# Mutations in an antibody Fv against a putative pterin-4-alpha-carbinolamine dehydratase

The target was a putative pterin-4-alpha-carbinolamine dehydratase. The site comprised helices near its N and C termini and their adjoining loops. All structures and binding outcomes here were computed, and none was measured.

Target sequence: MSDKLSDTARKTTLEPLLENGWSMVEGRDAIHKEFKFGDFTEAFGFMTRAAIWAEKWNHHPEWFNVYNKVQITLTTHDVDGLSSLDVKLARKFDGLVG

Starting Fv: VH: QVQLQESGPGLVKPSETLSLTCTVSGFSSGRLFYHWVRQAPGKGLEWLGVIFHDGKTFYNTPFTSRLTISVDTSKNQFSLKLSSVTAADTAVYYCARVQPGKGIHWGQGTLVTVSS VL: EIVLTQSPDFQSVTPKEKVTITCRASQSRDIYLHWYQQKPDQSPKLLIKHASRYESGIPSRFSGSGSGTDFTLTINSLEAEDAATYYCQQDAEYPYTFGQGTKLEIK

Predicted complex (target, then binder):
């Protein structure tokens, strides 16, 4: 299910993501968060755990890693914007930090 | 250190408007979320609503017709107005502020009693 | 609205025991689930965020686990100062909600 977020869903679910550290990408209907870790091994370990869930849900992030930083952007290409899968995956990624 | 302090009348008559102000000391920048939560005596915590620093709000469903939350970022203050109060609105009222990445800070709470 | 149901409502405990408090969410499988401690006449204090990440300054005897709809707060080797009411809370979607609370008392 990859429907674009309704106005109601944006108000009730997207705003809480912003409070939890995600931000809107300027010029795109996408969310972004930078995760910072102690070193490369921790960052890569996080990406590996995140990849398992991304593959399980068949929904994959745009991401970039340099050393201890992982930048993640979520959007749904099929609907040219944010879907409920982006919200679901964002929450999952926040839960994997640690 | 960020500190929050609720202020306002401790006693409000039924049918009137409960009005509280939360003053935030300490500075921060970026996106800020301001919440009101209450707790009736002997009961659990109840989320009332949130205001974003740009004025965007969401109120918990039972309060949508009676609750107004506002913010004055120039004074580091945000406020709560709850109209048409009854004895059921007697509670300790807490303010809280969330700054993503920096955590949450709570006020100490203030008891508001609704009584004739 | 996501309803959070805690268990137990109340527990009388002996120091040094392991204490487990549960929180069940009515709907979302992946929510932002947080745990708060509240002592009498005090504001809530955040202990655990995102199910398992403890806050700075929180004793290591506190831990959180769970995902989906079932979450657990564990206190390994209870201390007397841990007597308090514990709340789970979600901020995955508006309206934000709290569990009804679990009161721990020392025997």
């Amino acid at each position: 299910m990859s429907d674009k977020l309704s106005d109601t869903a944006r108000k009730t679910t997207l705003e809480p993501l912003l409070e939890n550290g995600w931000s809107m990408v300027e010029g795109r209907d996408a969310i972004h968060k930078e995760f910072k870790f102690g070193d490369f091994t921790e960052a890569f370990g996080f990406m590996t755990r995140a990849a398992i869930w991304a593959e399980k849900w068949n929904h994959h992030p745009e991401w970039f890693n340099v050393y201890n930083k992982v930048q993640i952007t979520l959007t749904t290409h099929d609907v040219d914007g944010l879907s409920s899968l982006d919200v679901k995956l964002a929450r999952k990624f926040d839960g994997l930090v640690g | 250190q960020v500190q929050l302090q609720e202020s306002g009348p401790g006693l409000v008559k039924p049918s009137e408007t409960l009005s509280l102000t939360c003053t935030v000391s300490g500075f921060s920048s970026g996106r800020l979320f301001y919440h009101w939560v209450r707790q009736a005596p002997g009961k659990g915590l109840e989320w009332l609503g949130v205001i974003f620093h740009d004025g965007k709000t969401f109120y918990n469903t039972p309060f949508t017709s009676r609750l107004t939350i506002s913010v004055d970022t120039s004074k580091n203050q945000f406020s709560l107005k709850l109209s048409s109060v009854t004895a059921a609105d007697t509670a300790v009222y807490y303010c809280a502020r969330v700054q993503p990445g920096k955590g949450i800070h709570w006020g100490q709470g203030t008891l508001v009693t609704v009584s004739s | 609205e996501i309803v959070l149901t805690q268990s137990p409502d109340f527990q009388s405990v002996t120091p040094k025991e392991k204490v487990t408090i549960t929180c069940r969410a009515s709907q979302s499988r992946d929510i932002y689930l947080h745990w708060y401690q509240q002592k009498p006449d005090q504001s809530p204090k955040l202990l655990i965020k995102h199910a398992s990440r403890y806050e700075s300054g929180i004793p290591s005897r506190f831990s959180g686990s769970g995902s989906g709809t079932d979450f657990t707060l564990t206190i390994n080797s209870l201390e007397a100062e841990d007597a308090a009411t514990y709340y789970c809370q979600q901020d995955a979607e508006y309206p934000y909600t709290f569990g009804q609370g679990t009161k721990l008392e020392i025997k």

Numbering is sequential along each chain and follows no antibody scheme. Antibody residues are marked VH or VL, and unmarked residues belong to the target. The site lay mainly within K11–S23 and A90–V97. Each round was compared with the baseline, the best design up to that point.

## Round 1: VL E93S

VL E93S in CDR-L3 was predicted to be neutral. The glutamate had only grazed T12, T13, P16 and R91, and serine grazed all but R91. New contacts elsewhere, including a VL D30 salt bridge to R91, brought no net benefit, so the baseline stood.

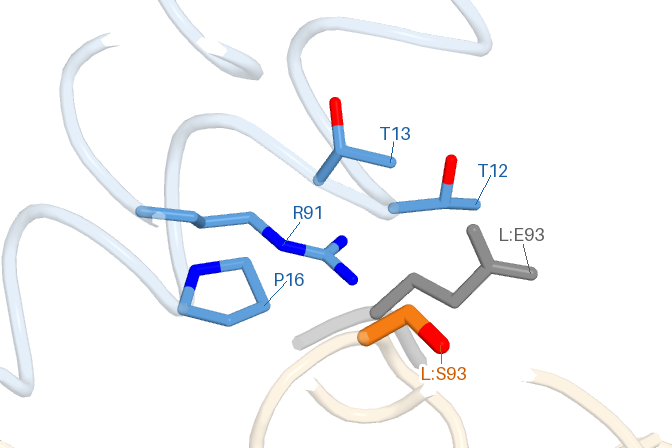
VL E93S near T12, T13, P16 and R91, with the old side chain gray, the new one orange and target residues blue. The close-ups each come from a single predicted structure, whose polar contacts are dashed; the description keeps to bonds found in a majority of the models.

## Round 2: VH F33K

VH F33K in CDR-H1 underperformed in silico and was dropped. Phenylalanine had rested against L18 and E19. Lysine formed salt bridges with E15 and E19 but left L18, and VH P100 lost contact with E19. Complementary charge apparently could not replace the ring's packing.

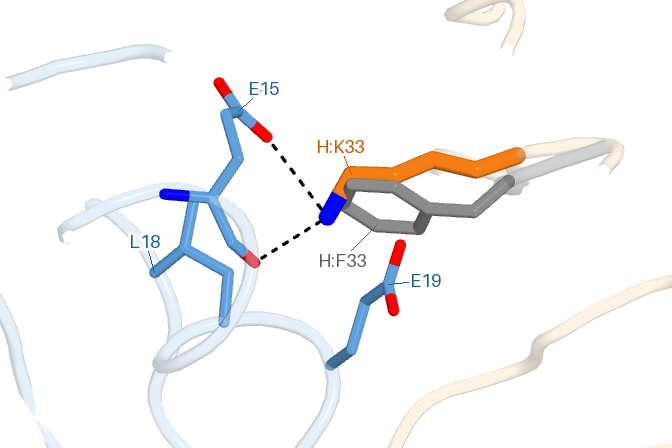
VH F33K near E15, L18 and E19, with the old binder laid onto the new pose.

## Round 3: VL D30K

Predicted binding was far weaker with VL D30K in CDR-L1. The aspartate had formed a salt bridge with K92. The variant could not be placed reliably, so repulsion between lysine and the basic R91 and K92 remained an inference.

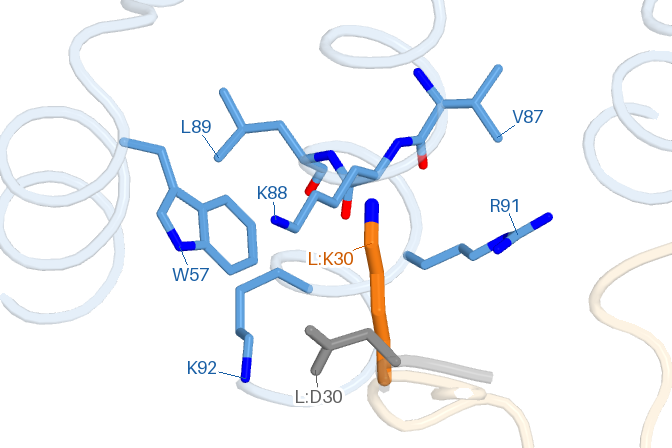
VL D30K laid onto the earlier design's pose, near K88, R91 and K92.

## Round 4: VH P100M

VH P100M in CDR-H3 scored far below the baseline. Proline had packed against E19, whereas methionine made no consistent target contact. VH R31 also lost its hydrogen bond to the W22 backbone. Proline restricts backbone rotation and may have held the loop in a suitable shape.

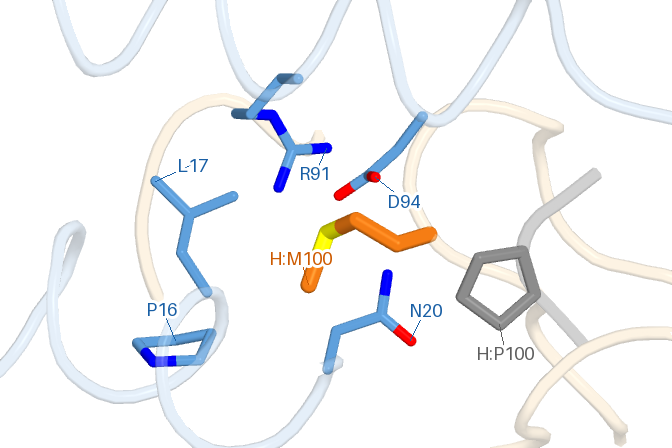
VH P100M with P16, L17, N20, R91 and D94, the old binder laid onto the new pose.

## Round 5: VL Y32W

The calculation disfavored VL Y32W in CDR-L1. Tyrosine had spanned both helices, touching L17, N20, R91 and D94 and hydrogen bonding to D94. Tryptophan kept only the packing against R91 and D94, while VL H50 and VL D91 lost their hydrogen bonds to N20. The larger ring probably fitted poorly here.

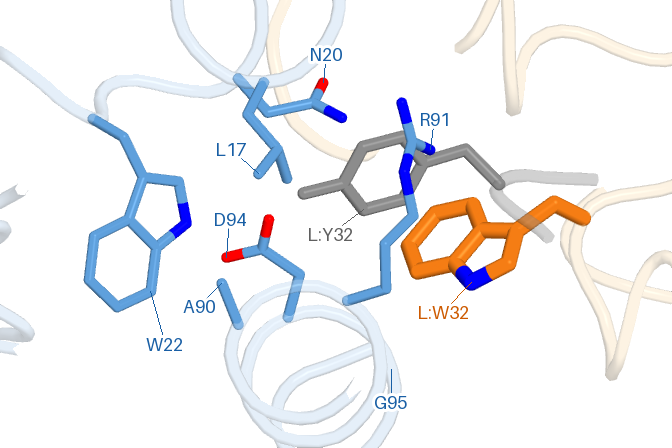
VL Y32W among L17, N20, R91 and D94.

## Round 6: VL Y94F

VL Y94F in CDR-L3 was predicted to be strongly deleterious. Tyrosine had lain against T12, E15 and P16, with a backbone-to-backbone hydrogen bond to T12. Removing its hydroxyl left no trustworthy pose. This suggested that the polar tip mattered, although the baseline contacts did not show why.

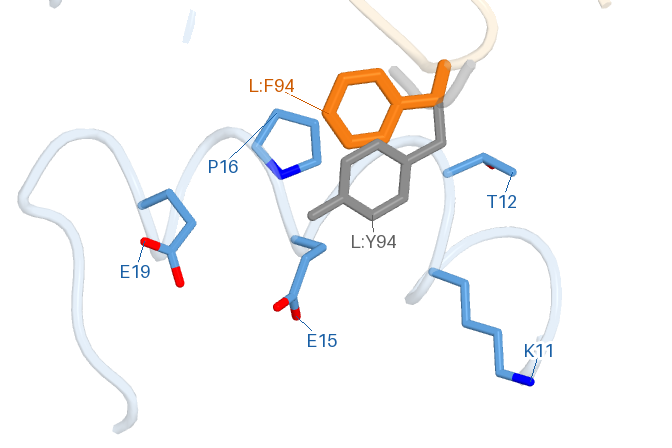
VL Y94F beside T12, E15, P16 and E19.

## Round 7: VH F58L

VH F58L in CDR-H2 underperformed by a wide margin in silico. The ring had packed against T12, but leucine merely brushed K11. VH F33 lost contact with L18, and VH H35 lost its hydrogen bond to E19. The ring may therefore have helped seat VH along the helix.

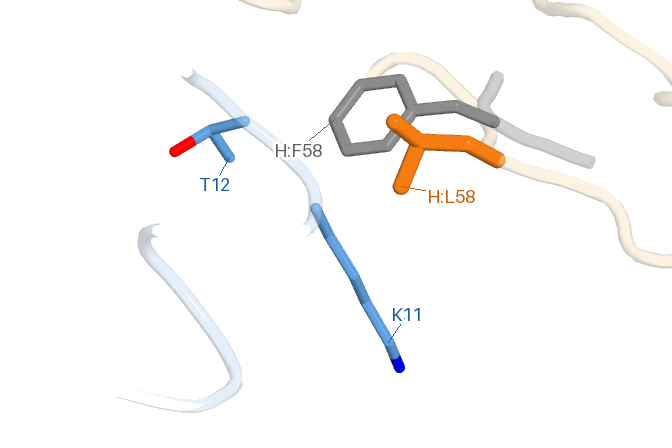
VH F58L beside K11 and T12.

## Round 8: VL A92L

With VL A92L in CDR-L3, predicted binding was much weaker. Both residues packed against R91, but only alanine's backbone hydrogen bonded to it. VL Y94 also lost its packing on T12, suggesting that the added bulk displaced the loop.

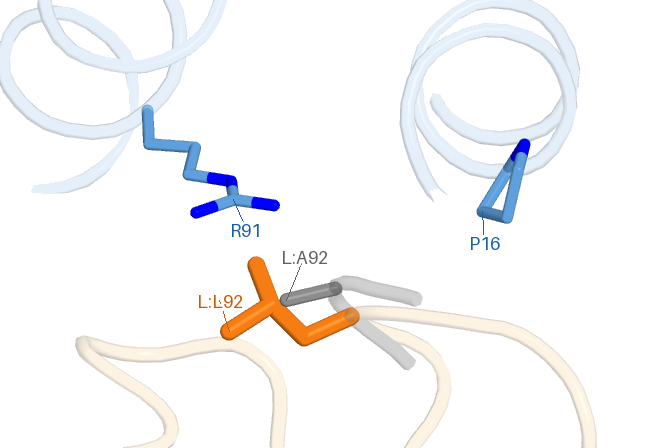
VL A92L beside P16 and R91.

## Round 9: VL E93A

VL E93A scored below the baseline, which was still the starting design. Like serine in round 1, alanine lightly touched T12, T13 and P16 and gave up glutamate's faint contact with R91. These contacts did not explain the outcome, though a polar side chain may suit this position better.

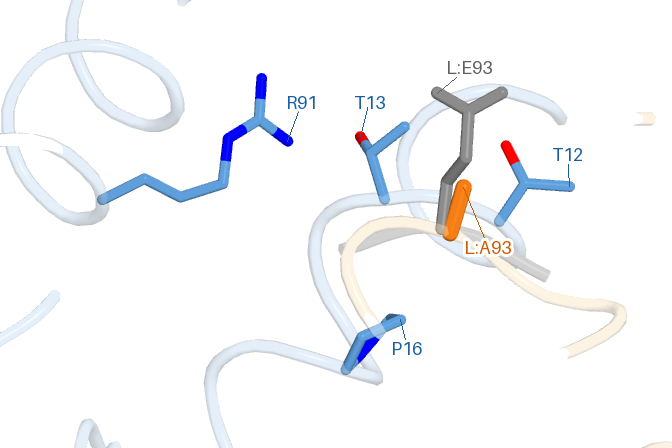
VL E93A near T12, T13, P16 and R91.

## Round 10: VL R29I

VL R29I in CDR-L1 outperformed the baseline in silico and was carried forward. Arginine had made no lasting target contact, and isoleucine only skimmed R91. Neighboring VL D30 gained a salt bridge to R91, while VH V98 lost contact with E19.

That bridge had also appeared in rounds 1 and 2 without improvement, so it was an incomplete explanation. Removing a positive charge near R91, or steadying the loop, may have contributed.

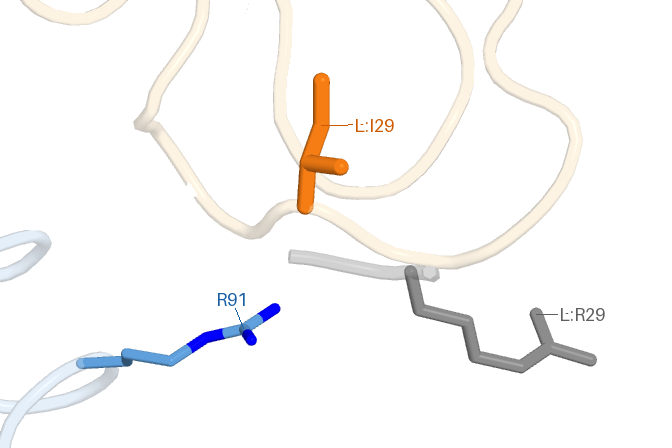
VL R29I near R91, with the old binder laid onto the new pose.

## Round 11: VL A92L

On the baseline carrying VL R29I, VL A92L was again disfavored by the calculation, though less severely. Here alanine had made only glancing contact with T12, T13, P16 and R91. Leucine packed against R91, but VL D30 lost its packing and salt bridge there, and VL I31 left D94. Extra bulk again seemed to disturb the neighbors.

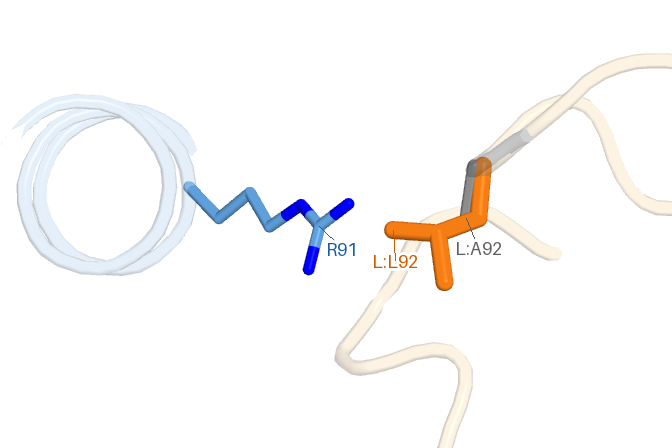
VL A92L beside R91.

## Round 12: VH F52R

Predicted binding was stronger with VH F52R in CDR-H2, which joined the baseline. Phenylalanine had rested against E15, and arginine formed a salt bridge with it. A positive side chain plausibly suited this carboxylate better than a nonpolar ring did. VH V98 also regained contact with E19.

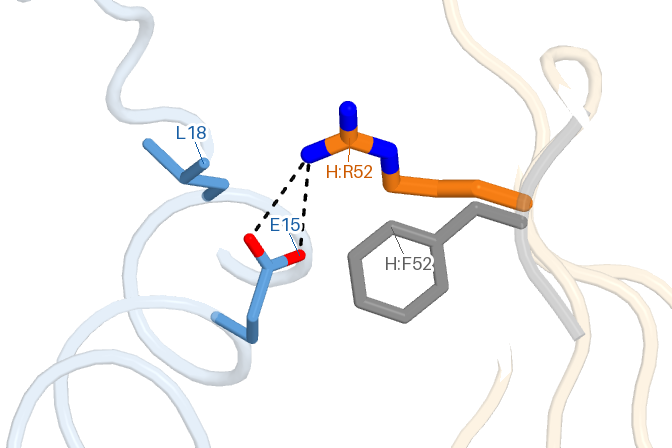
VH F52R beside E15 and L18.

## Round 13: VL Y94V

VL Y94V scored far below the updated baseline. Valine retained the backbone hydrogen bond and packing with T12. It lost tyrosine's contacts with E15 and P16, along with the hydrogen bond tyrosine made to E19 in this baseline. A VH K56 salt bridge to E15 also disappeared. Valine was probably too short and nonpolar for this stretch of helix.

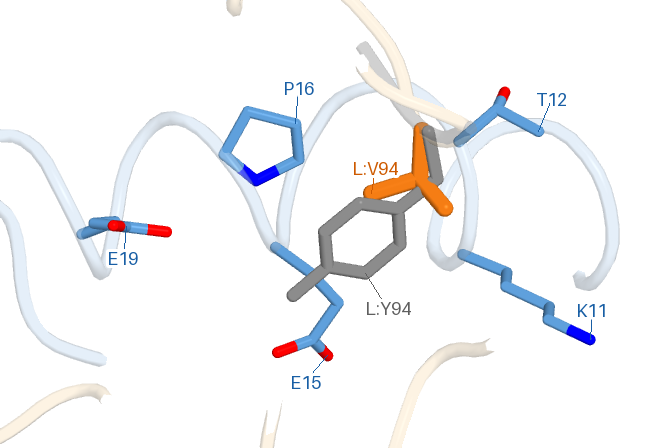
VL Y94V beside T12, E15, P16 and E19.

## Round 14: VL D91N

VL D91N in CDR-L3 was predicted to be beneficial and was retained. Asparagine hydrogen bonded to N20 as aspartate had, and also engaged it through the backbone, although VL Y94 lost its bond to E19. A neutral amide can both donate and accept hydrogen bonds and is easier to bury than a carboxylate, which may explain the gain.

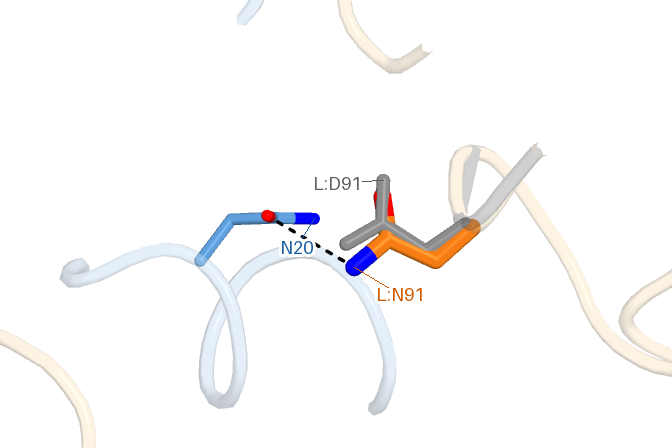
VL D91N beside N20.

## Round 15: VL Y94R

VL Y94R scored about level with the baseline and was not adopted. Arginine preserved the backbone bond to T12 and the packing against E15 and P16, and added a hydrogen bond to the K11 backbone. Meanwhile, VH R31 lost its backbone-directed bonds to L18 and W22 and its contact with S23. Taken with phenylalanine and valine, this suggested a preference for a long side chain with a polar end.

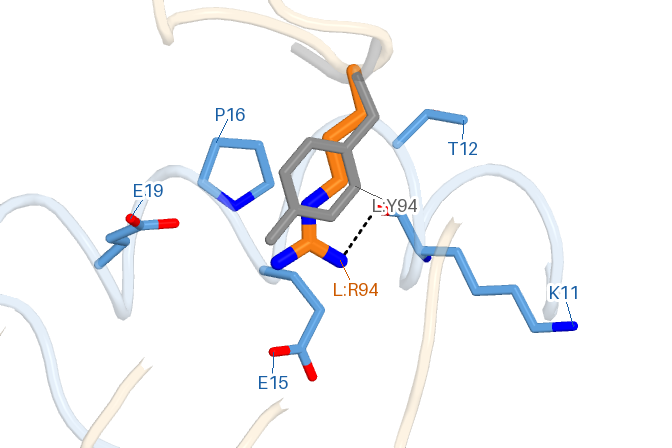
VL Y94R beside K11, T12, E15 and P16.

## Round 16: VH F33Y

Predicted binding was essentially unchanged by VH F33Y, and the baseline was kept. The ring stayed against E19 but traded L18 for packing and a hydrogen bond with E15. Since lysine had fared worse here, the ring itself seemed more important than added polar contacts.

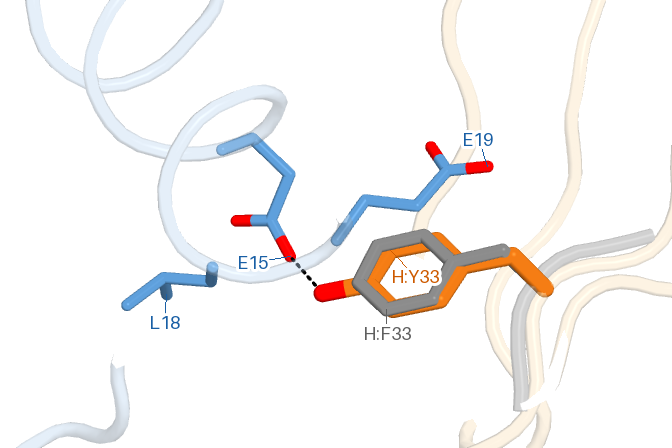
VH F33Y near E15, L18 and E19.

## Round 17: VH V98H

The calculation neither favored nor disfavored VH V98H in CDR-H3, so valine stayed. Histidine packed against E19 as valine had and added a hydrogen bond to it. VL Y96 lost its own packing there, possibly cancelling the gain.

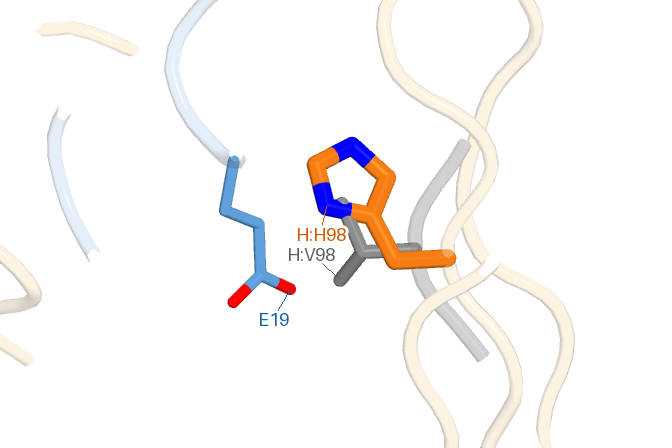
VH V98H beside E19.

## The resulting design

The best design overall combined VL R29I/D91N with VH F52R. It scored far above the start, and its interface was predicted with confidence.

Final Fv: VH: QVQLQESGPGLVKPSETLSLTCTVSGFSSGRLFYHWVRQAPGKGLEWLGVIRHDGKTFYNTPFTSRLTISVDTSKNQFSLKLSSVTAADTAVYYCARVQPGKGIHWGQGTLVTVSS VL: EIVLTQSPDFQSVTPKEKVTITCRASQSIDIYLHWYQQKPDQSPKLLIKHASRYESGIPSRFSGSGSGTDFTLTINSLEAEDAATYYCQQNAEYPYTFGQGTKLEIK

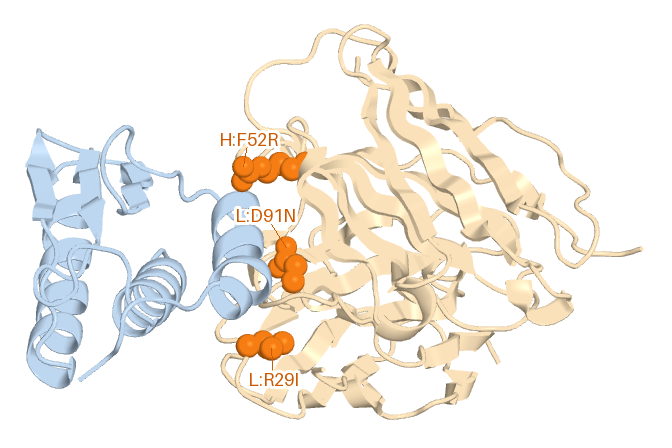
The whole final complex, with the target pale blue, the binder pale orange and side chains that differ from the start as orange spheres.

## What this target wants from a binder

Along the N-terminal helix, the predictions favored aromatic packing with selective charge pairing. This meant a ring at VH 33 against E19, phenylalanine at VH 58 against T12, proline at VH 100 and arginine at VH 52 opposite E15. VL 94 did best with a long, polar-tipped side chain, either tyrosine or arginine. VH H35 and VL Y96 hydrogen bonded to E19, and VH R31 to the L18 and W22 backbones, but these positions were not varied.

Around N20 and the C-terminal helix, the predictions favored asparagine at VL 91, tyrosine at VL 32, aspartate at VL 30 facing R91, and isoleucine over arginine at VL 29. VL 92 was better kept small, and VL 93 polar.

They disfavored positive charge at VL 29 or VL 30, extra bulk at VL 32 or VL 92, nonpolar replacements at VL 94, and loss of the rings at VH 33, VH 58 or VH 100. An added hydrogen bond or salt bridge did not by itself ensure stronger predicted binding, and had to be weighed against what the surrounding residues lost.